Biochemist: A tyrosine sits at the heart of this site on the HTH iclR-type domain-containing protein from Pseudoalteromonas.

The target is: MRLEKELRVVRLPNEPKSNKPKQQTQRRYGHNIKDWWLKCINTIQIHFRKQGKVPKSKRDKTAFILFVALQHLNKDSAFEKLVKINGELIGFSLEELDGLTKTAKSTFYKYKKETLAEYLEDLLDYCPEYLFTKPKVKLSSDEIKQRQKKAAKDTAIKKRNSSRELVREAFNELINETGKKPTQRQVAERAGLGLRTVKRYWC

The starting minibinder is: QSIYEELLEDLKENGVSDETIEKLSNASDDEAIEILWDLIAEIIEEGSNDEASYEMIHAFFRVLGYLWFFN

Folding the sequences together gives this model.
Amino acid sequence: MRLEKELRVVRLPNEPKSNKPKQQTQRRYGHNIKDWWLKCINTIQIHFRKQGKVPKSKRDKTAFILFVALQHLNKDSAFEKLVKINGELIGFSLEELDGLTKTAKSTFYKYKKETLAEYLEDLLDYCPEYLFTKPKVKLSSDEIKQRQKKAAKDTAIKKRNSSRELVREAFNELINETGKKPTQRQVAERAGLGLRTVKRYWC
Amino acid sequence: QSIYEELLEDLKENGVSDETIEKLSNASDDEAIEILWDLIAEIIEEGSNDEASYEMIHAFFRVLGYLWFFN
């Protein structure tokens, strides 16, 4: 209930799409730094909500980046809003969350866009390019077809690399559990992969 | 016409279906946020990097910004 009241503190109007001439004065709509940080917060929440929760290996970085982004929106409410997101997606205790964010409470963090893009890509396993690049000029039919072909190729490469990592993870898990080198069949069963796939990536 | 309704017209101009617009028009703020999140996630999962996809994502984000700041 408290967060609903805070969500209602706003500066609008957000400018609709417009062909206004380039102006030297800063527009507070659409190009506001607060709008940009809100897009980052939403991007992170969309990603992990889809997965159900933030994986344990990513909890520290996610909580910290969210807190920094929330501070850019409203420093005084940032921790309270982080606590809500933490309860929904992250799962730290309040003591843990306070400790993780302590440095950011005393230091107002600013990131270069390139640095933040790297951090977000590491968190999300994709680059949210819509935050960092302007839309390109309308593409010709041939350019669209070439991009579609490249995207299909990149998807196949990404799928292949994922199988390699699943084999490695299953192998390491079985060694840690049994203390013995697992068979290819044991790794295949553990990884949820076919034996042929395990043989391809065995070593 | 309210600001929210103007933002929904922007979504329609970007190709959002009338069914989706009606859902957003009748939704509570929390429901609208979740609908918008699902719509953005669908575009990201398709992996499209064209101008139309980015414009649609940004149109959704403008509605999210309104719900965050003016509601």
């Amino acid at each position: 209930m408290r967060l609903e009241k805070e969500l209602r503190v706003v500066r609008l109007p957000n400018e609709p799409k417009s062909n206004k001439p380039k102006q030297q004065t800063q527009r507070r709509y659409g190009h506001n730094i607060k709008d940009w940080w809100l897009k980052c917060i939403n991007t992170i929440q969309i990603h992990f909500r889809k997965q159900g929760k933030v994986p344990k290996s990513k909890r520290d970085k996610t909580a910290f980046i969210l807190f920094v982004a929330l501070q850019h929106l409203n420093k005084d409410s940032a921790f309270e809003k982080l606590v809500k997101i933490n309860g929904e997606l992250i799962g730290f205790s309040l003591e843990e969350l306070d400790g993780l964010t302590k440095t950011a409470k005393s230091t107002f963090y600013k990131y270069k866009k390139e640095t933040l893009a790297e951090y977000l890509e590491d968190l999300l396993d994709y680059c949210p390019e819509y935050l960092f690049t302007k839309p390109k000029v309308k593409l010709s039919s041939d350019e669209i077809k070439q991009r579609q072909k490249k995207a299909a190729k990149d998807t196949a490469i990404k799928k292949r690399n994922s199988s390699r990592e699943l084999v490695r993870e299953a192998f390491n898990e079985l060694i840690n559990e049994t203390g013995k080198k697992p068979t290819q069949r044991q790794v295949a069963e553990r990884a949820g992969l076919g034996l042929r796939t395990v043989k391809r990536y065995w070593c | 016409q309210s600001i929210y309704e103007e933002l929904l017209e922007d979504l329609k101009e970007n190709g959002v279906s009338d069914e989706t617009i009606e859902k957003l028009s009748n939704a509570s703020d929390d429901e609208a946020i979740e609908i918008l999140w699902d719509l953005i996630a669908e575009i990201i999962e398709e992996g499209s990097n064209d101008e139309a996809s980015y414009e649609m994502i940004h149109a959704f984000f403008r509605v999210l910004g309104y719900l965050w700041f003016f509601n």

How do they meet?

Structural biologist: All structures here are predicted, and the binding outcomes come from scoring their interfaces, not from measurement. That tyrosine, target Tyr130, contacts binder Ile44 on helix 3 and Tyr54, Ile57, His58 and Phe61 on helix 4. Binder Trp37 lies against target Gln45, Ile46 and Arg49, while binder Glu34, Asp38 and Glu45 pair with target Arg49 or Lys50.

Biochemist: What happens with E45D, F69W and N71Y?

Structural biologist: Predicted affinity falls sharply, and the pose changes. The shorter Asp45 keeps the salt bridge to target Lys50 but loses the packing. Trp69 loses phenylalanine's contact with target Leu38, and terminal residue 71 has no lasting partner either way. The blame can't be apportioned.

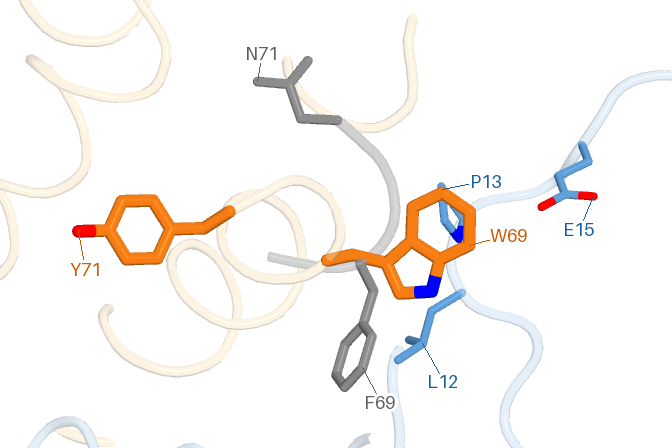
F69W and N71Y near target Leu12, Pro13 and Glu15, with the old binder overlaid on the new pose, old side chains gray, new ones orange and target residues blue. Dashes in these pictures mark polar contacts in a single prediction; the discussion ignores those that don't recur across predictions.

Biochemist: And I44E with E51P?

Structural biologist: A large predicted loss, with no reliable pose. Ile44 rests against target Tyr126 and Tyr130, and Glu51 against target Pro135. A charge may suit that aromatic patch poorly, or proline may disturb helix 4.

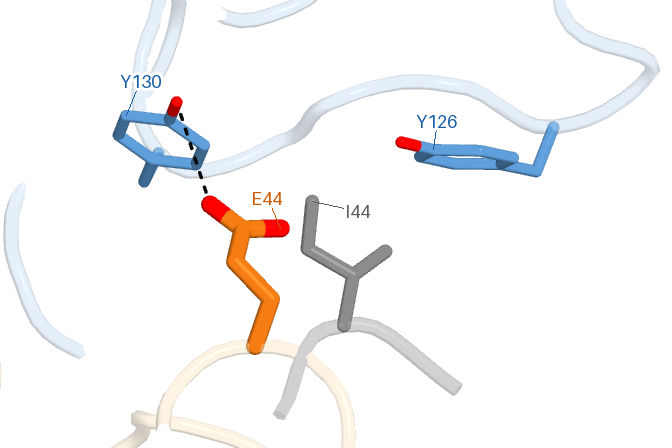
I44E beside target Tyr126 and Tyr130.

Biochemist: What about A41G, in helix 3?

Structural biologist: It is predicted to strengthen binding and becomes the running best. Alanine and glycine both only graze target Ile46 and Lys50, but the pose changes. Perhaps removing the methyl lets the helix settle differently.

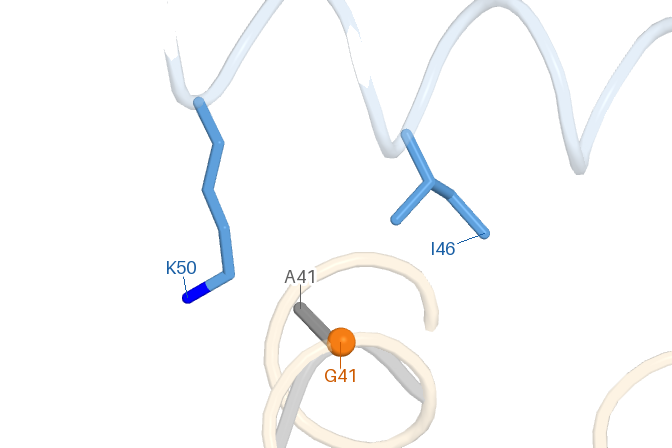
A41G near target Ile46 and Lys50, with the old binder overlaid on the new pose.

Biochemist: On that background, E13S?

Structural biologist: It is predicted to be neutral and isn't kept. The pose shifts, but neither side chain at this helix 1 position steadily engages the target.

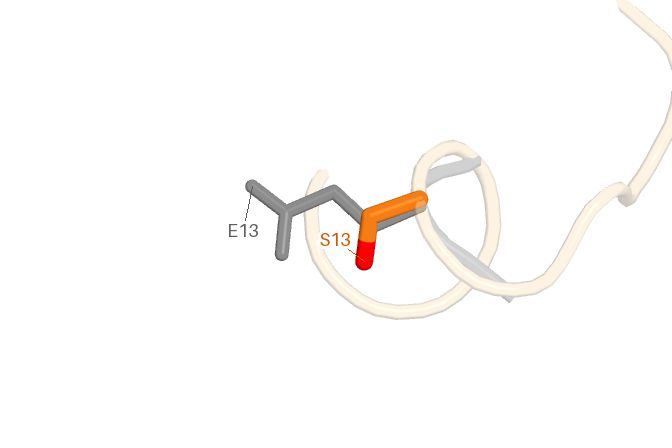
E13S, with the old binder overlaid on the new pose and no target residue nearby.

Biochemist: How does E55L fare, in helix 4?

Structural biologist: Predicted affinity is about unchanged, so Glu55 stays. It has no regular partner, whereas leucine brushes target Ile144 and Gln148. The shifted pose adds contacts, including a salt bridge from binder Asp38 to target Lys159, but binder Tyr54 loses its hydrogen bond to target Glu129. These changes may cancel.

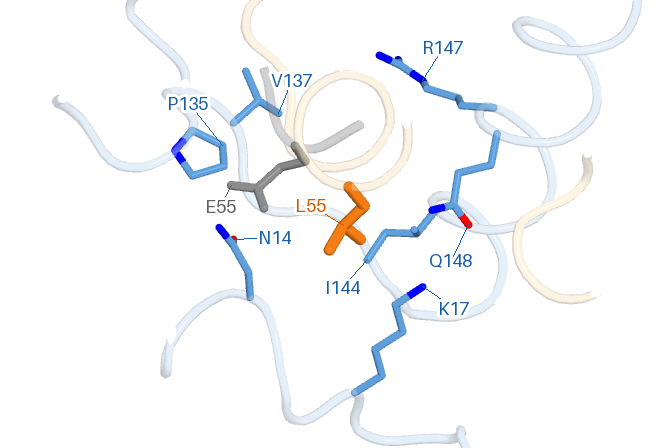
E55L near target Ile144, Arg147 and Gln148.

Biochemist: And R62Y?

Structural biologist: It is predicted to be strongly deleterious. Arg62, on helix 4, lies against target Tyr29, and the variant has no dependable pose. A rigid, neutral ring may substitute poorly for a flexible, positive chain.

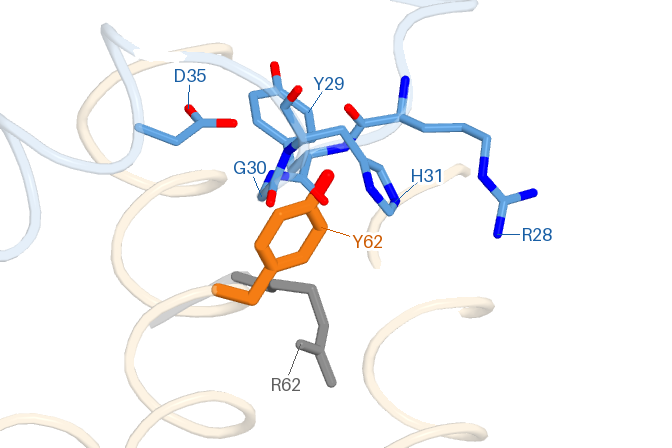
R62Y overlaid on the earlier pose, near target Arg28, Tyr29 and Asp35.

Biochemist: What do N14L and E42Y do together?

Structural biologist: The variant scores far below the running best. Both positions start without stable contacts. In a different pose, Leu14 makes a backbone hydrogen bond with target Gln148, and Tyr42 meets target Ala151 and Lys153. Those new contacts don't explain the loss.

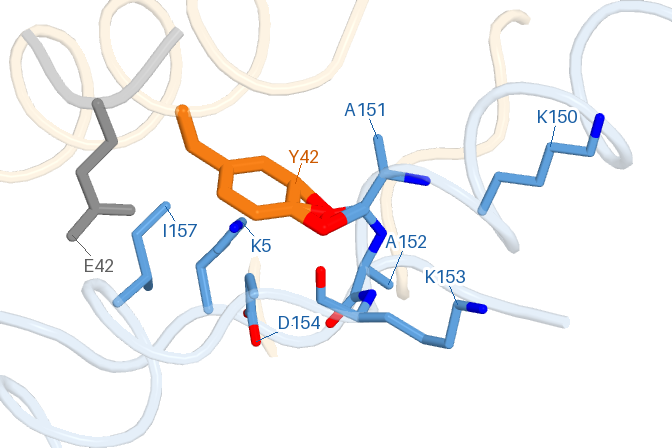
E42Y near target Ala151 and Lys153.

Biochemist: How about I44P, E51D and F61A?

Structural biologist: Predicted affinity falls steeply, and no convincing pose emerges. Proline probably disrupts helix 3 where Ile44 meets the target tyrosines, while alanine removes the ring lying against target Lys39, Asn42 and Tyr130. Glu51 only skims target Lys136 and Val137. No replacement's share is isolated.

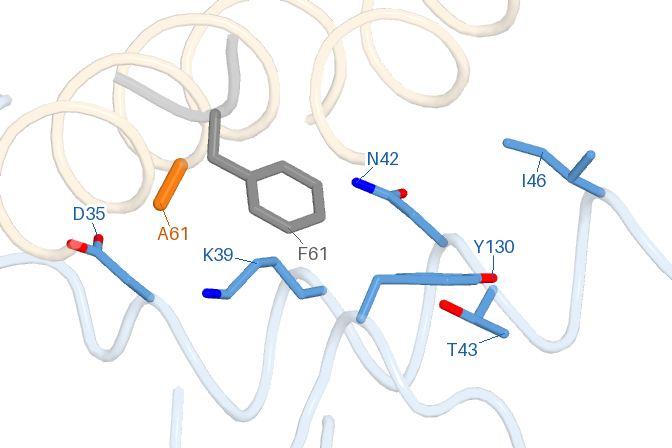
F61A near target Lys39, Asn42 and Tyr130.

Biochemist: And A52R alone?

Structural biologist: It is predicted to weaken binding. The pose shifts, but neither residue at this helix 4 position holds a target contact, so the cause is unclear.

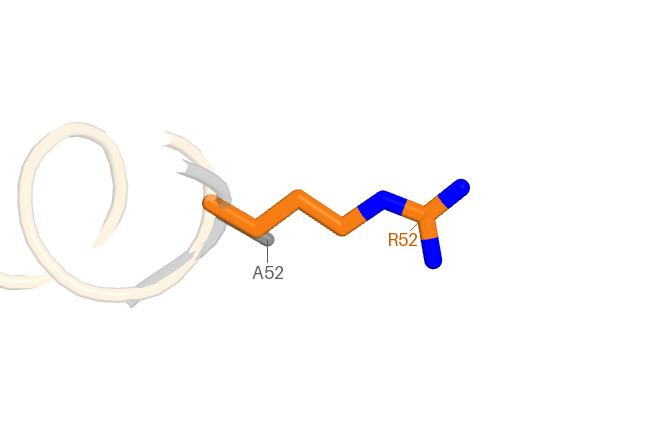
A52R, with the old binder overlaid on the new pose and no target residue nearby.

Biochemist: Further along that helix, Y66M?

Structural biologist: That brings a large predicted loss. Tyr66 lightly touches target Tyr29, and methionine loses even that as the pose shifts. So faint a contact hardly accounts for the drop.

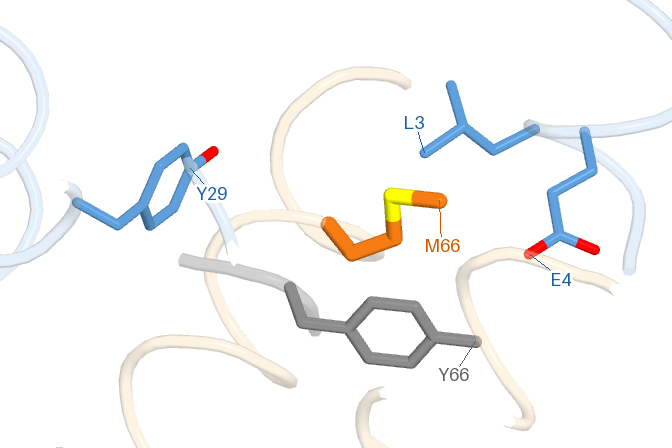
Y66M near target Leu3, Glu4 and Tyr29.

Biochemist: What does F69R do?

Structural biologist: It is predicted to weaken binding greatly, leaving no trustworthy pose. Phe69 sits against target Leu38, a hydrophobic partner ill suited to a charge. The earlier tryptophan variant also loses this contact, so shape may matter too.

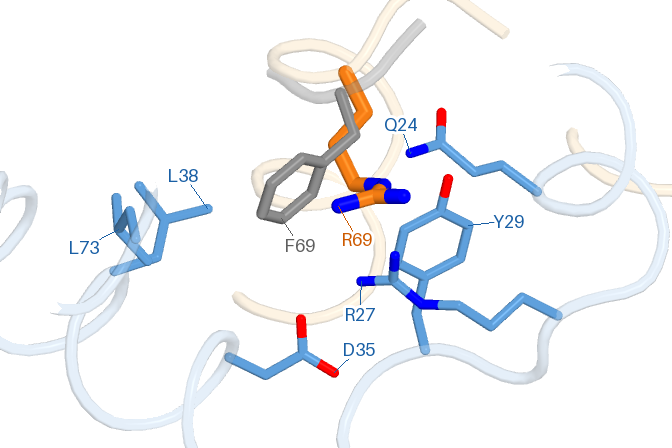
F69R overlaid on the earlier pose, near target Tyr29, Leu38 and Leu73.

Biochemist: And K12L with F61W?

Structural biologist: This variant scores far below the running best and can't be placed confidently. Lys12, on helix 1, has no consistent target partner. Tryptophan may overfill Phe61's space between target Lys39, Asn42 and Tyr130, though K12L could contribute.

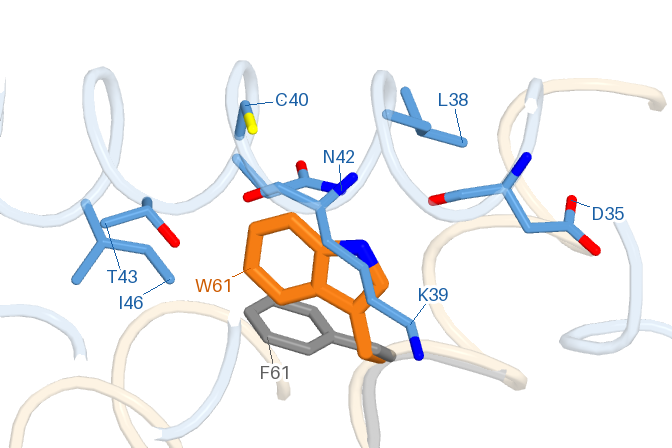
F61W overlaid on the earlier pose, near target Lys39, Asn42 and Ile46.

Biochemist: What about E55Q with G65N?

Structural biologist: Predicted affinity rises, and both join A41G in the running best. Gln55 hydrogen-bonds to target Gln148, where glutamate has no partner. Gly65 only grazes target Leu38, while Asn65 packs against it and bonds to the backbone of target Asp35. Amides both donate and accept hydrogen bonds, so either replacement could help. As the pose shifts, binder His58 gains packing with target Tyr130, and binder Phe61 loses target Asn42.

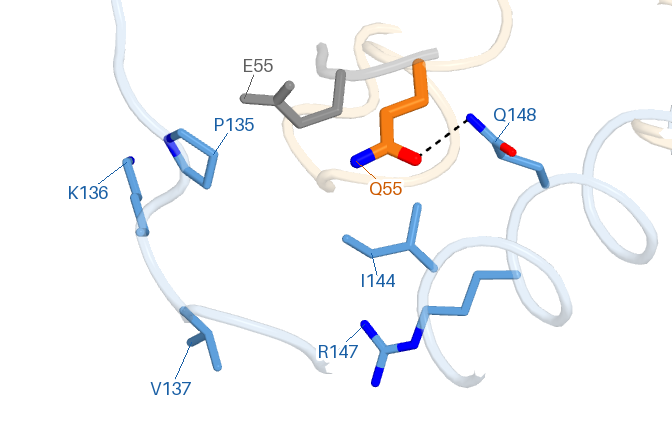
E55Q near target Ile144, Arg147 and Gln148.

Biochemist: From there, A52S and Y54K?

Structural biologist: The pair is predicted to be deleterious. Ser52 loses alanine's faint contact with target Arg147 and Gln148. Lys54 trades tyrosine's hydrogen bond to target Glu129 for a salt bridge, still meets target Tyr130 and adds Thr133. However, binder His58 stops packing against target Lys39 and Tyr130, which the new charge pair may not offset.

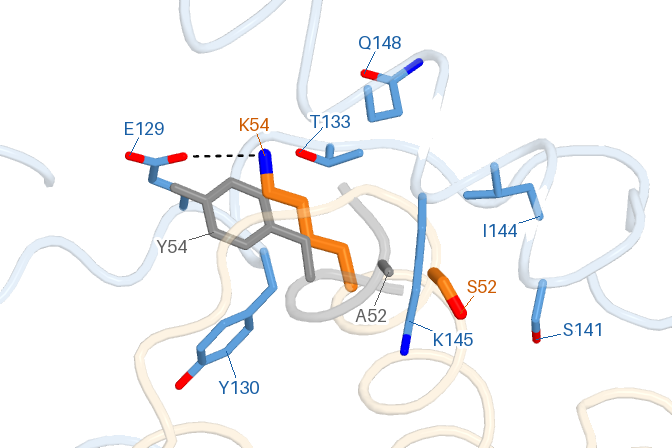
Y54K and A52S near target Glu129, Tyr130, Thr133 and Gln148.

Biochemist: And Y54K with E34L instead?

Structural biologist: Here the predicted loss is large. Lys54 again pairs with target Glu129, and binder His58 again loses packing with target Tyr130. Leu34 touches target Glu4 but gives up glutamate's salt bridge to target Arg49, which plausibly explains the deeper fall.

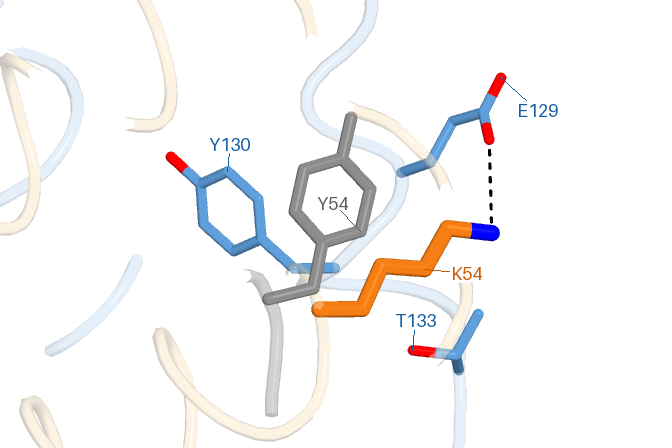
Y54K beside target Glu129, Tyr130 and Thr133.

Biochemist: What comes of N14L, D29L and R62K?

Structural biologist: A predicted gain, and all three enter the running best. Leu14 loses asparagine's slight touch on target Gln148. Leu29, on helix 3, brushes target Val9, which aspartate doesn't. Residue 62 stays positive, without a firm target contact before or after. The pose shifts, but these contacts don't establish a cause.

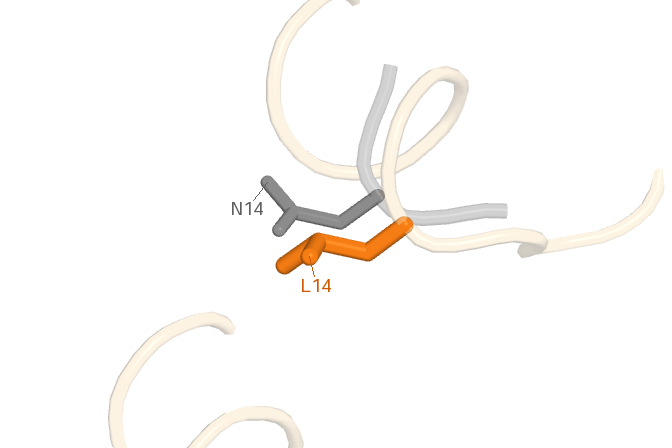
N14L, with the old binder overlaid on the new pose and no target residue nearby.

Biochemist: And I57R?

Structural biologist: Predicted affinity falls. Arginine, like isoleucine, lies against target Tyr130, but its helix 4 neighbor Tyr54 leaves target Glu129 and Tyr130 for Pro135. The longer, charged chain may be displacing that ring.

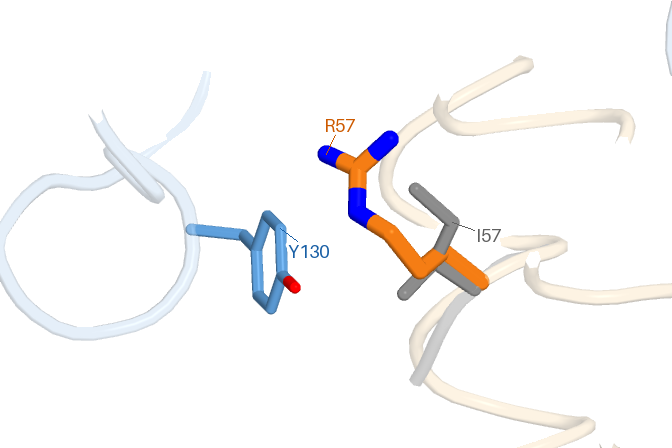
I57R beside target Tyr130, with the old binder overlaid on the new pose.

Biochemist: Which design is best overall?

Structural biologist: The one carrying N14L, D29L, A41G, E55Q, R62K and G65N. It scores far above the start, with a confidently predicted interface.

Its sequence is: QSIYEELLEDLKELGVSDETIEKLSNASLDEAIEILWDLIGEIIEEGSNDEASYQMIHAFFKVLNYLWFFN

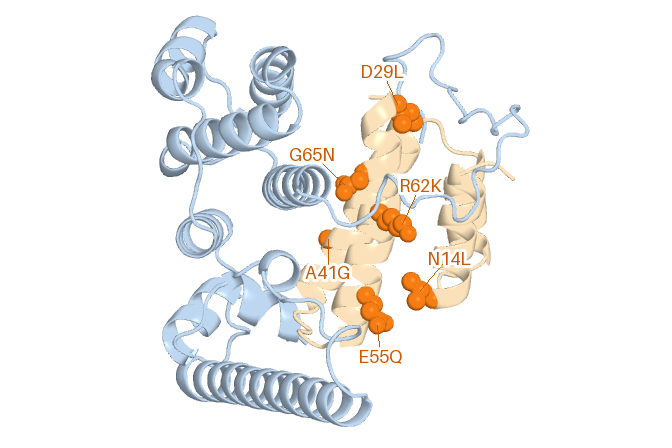
The final complex, with the target pale blue, the binder pale orange and side chains that differ from the start as orange spheres.

Biochemist: So what does this target want from a binder?

Structural biologist: The predictions favor hydrophobic and aromatic side chains around target Tyr130: binder Ile44, Tyr54, Ile57 and Phe61, with His58 hydrogen-bonding to target Lys39 and the Tyr130 backbone. Helix 3 offers acids at 34, 38 and 45 to target Arg49 and Lys50, and Trp37 and Ile40, both unvaried, cover target Ile46. Glycine is favored over alanine at binder position 41, which ends up in a backbone hydrogen bond with target Lys50.

On helix 4, amides at 55 and 65 are favored as a pair, Tyr66 meets target Pro13, and Trp68 covers target Leu38. Binder Phe69 seems worth keeping, although it isn't among the final contacts. The predictions disfavor arginine at binder positions 52, 57 and 69, tyrosine at 62 and methionine at 66. From combined replacements only, they also argue against resizing Phe61, removing Glu34's charge, lysine at 54, and glutamate or proline at 44.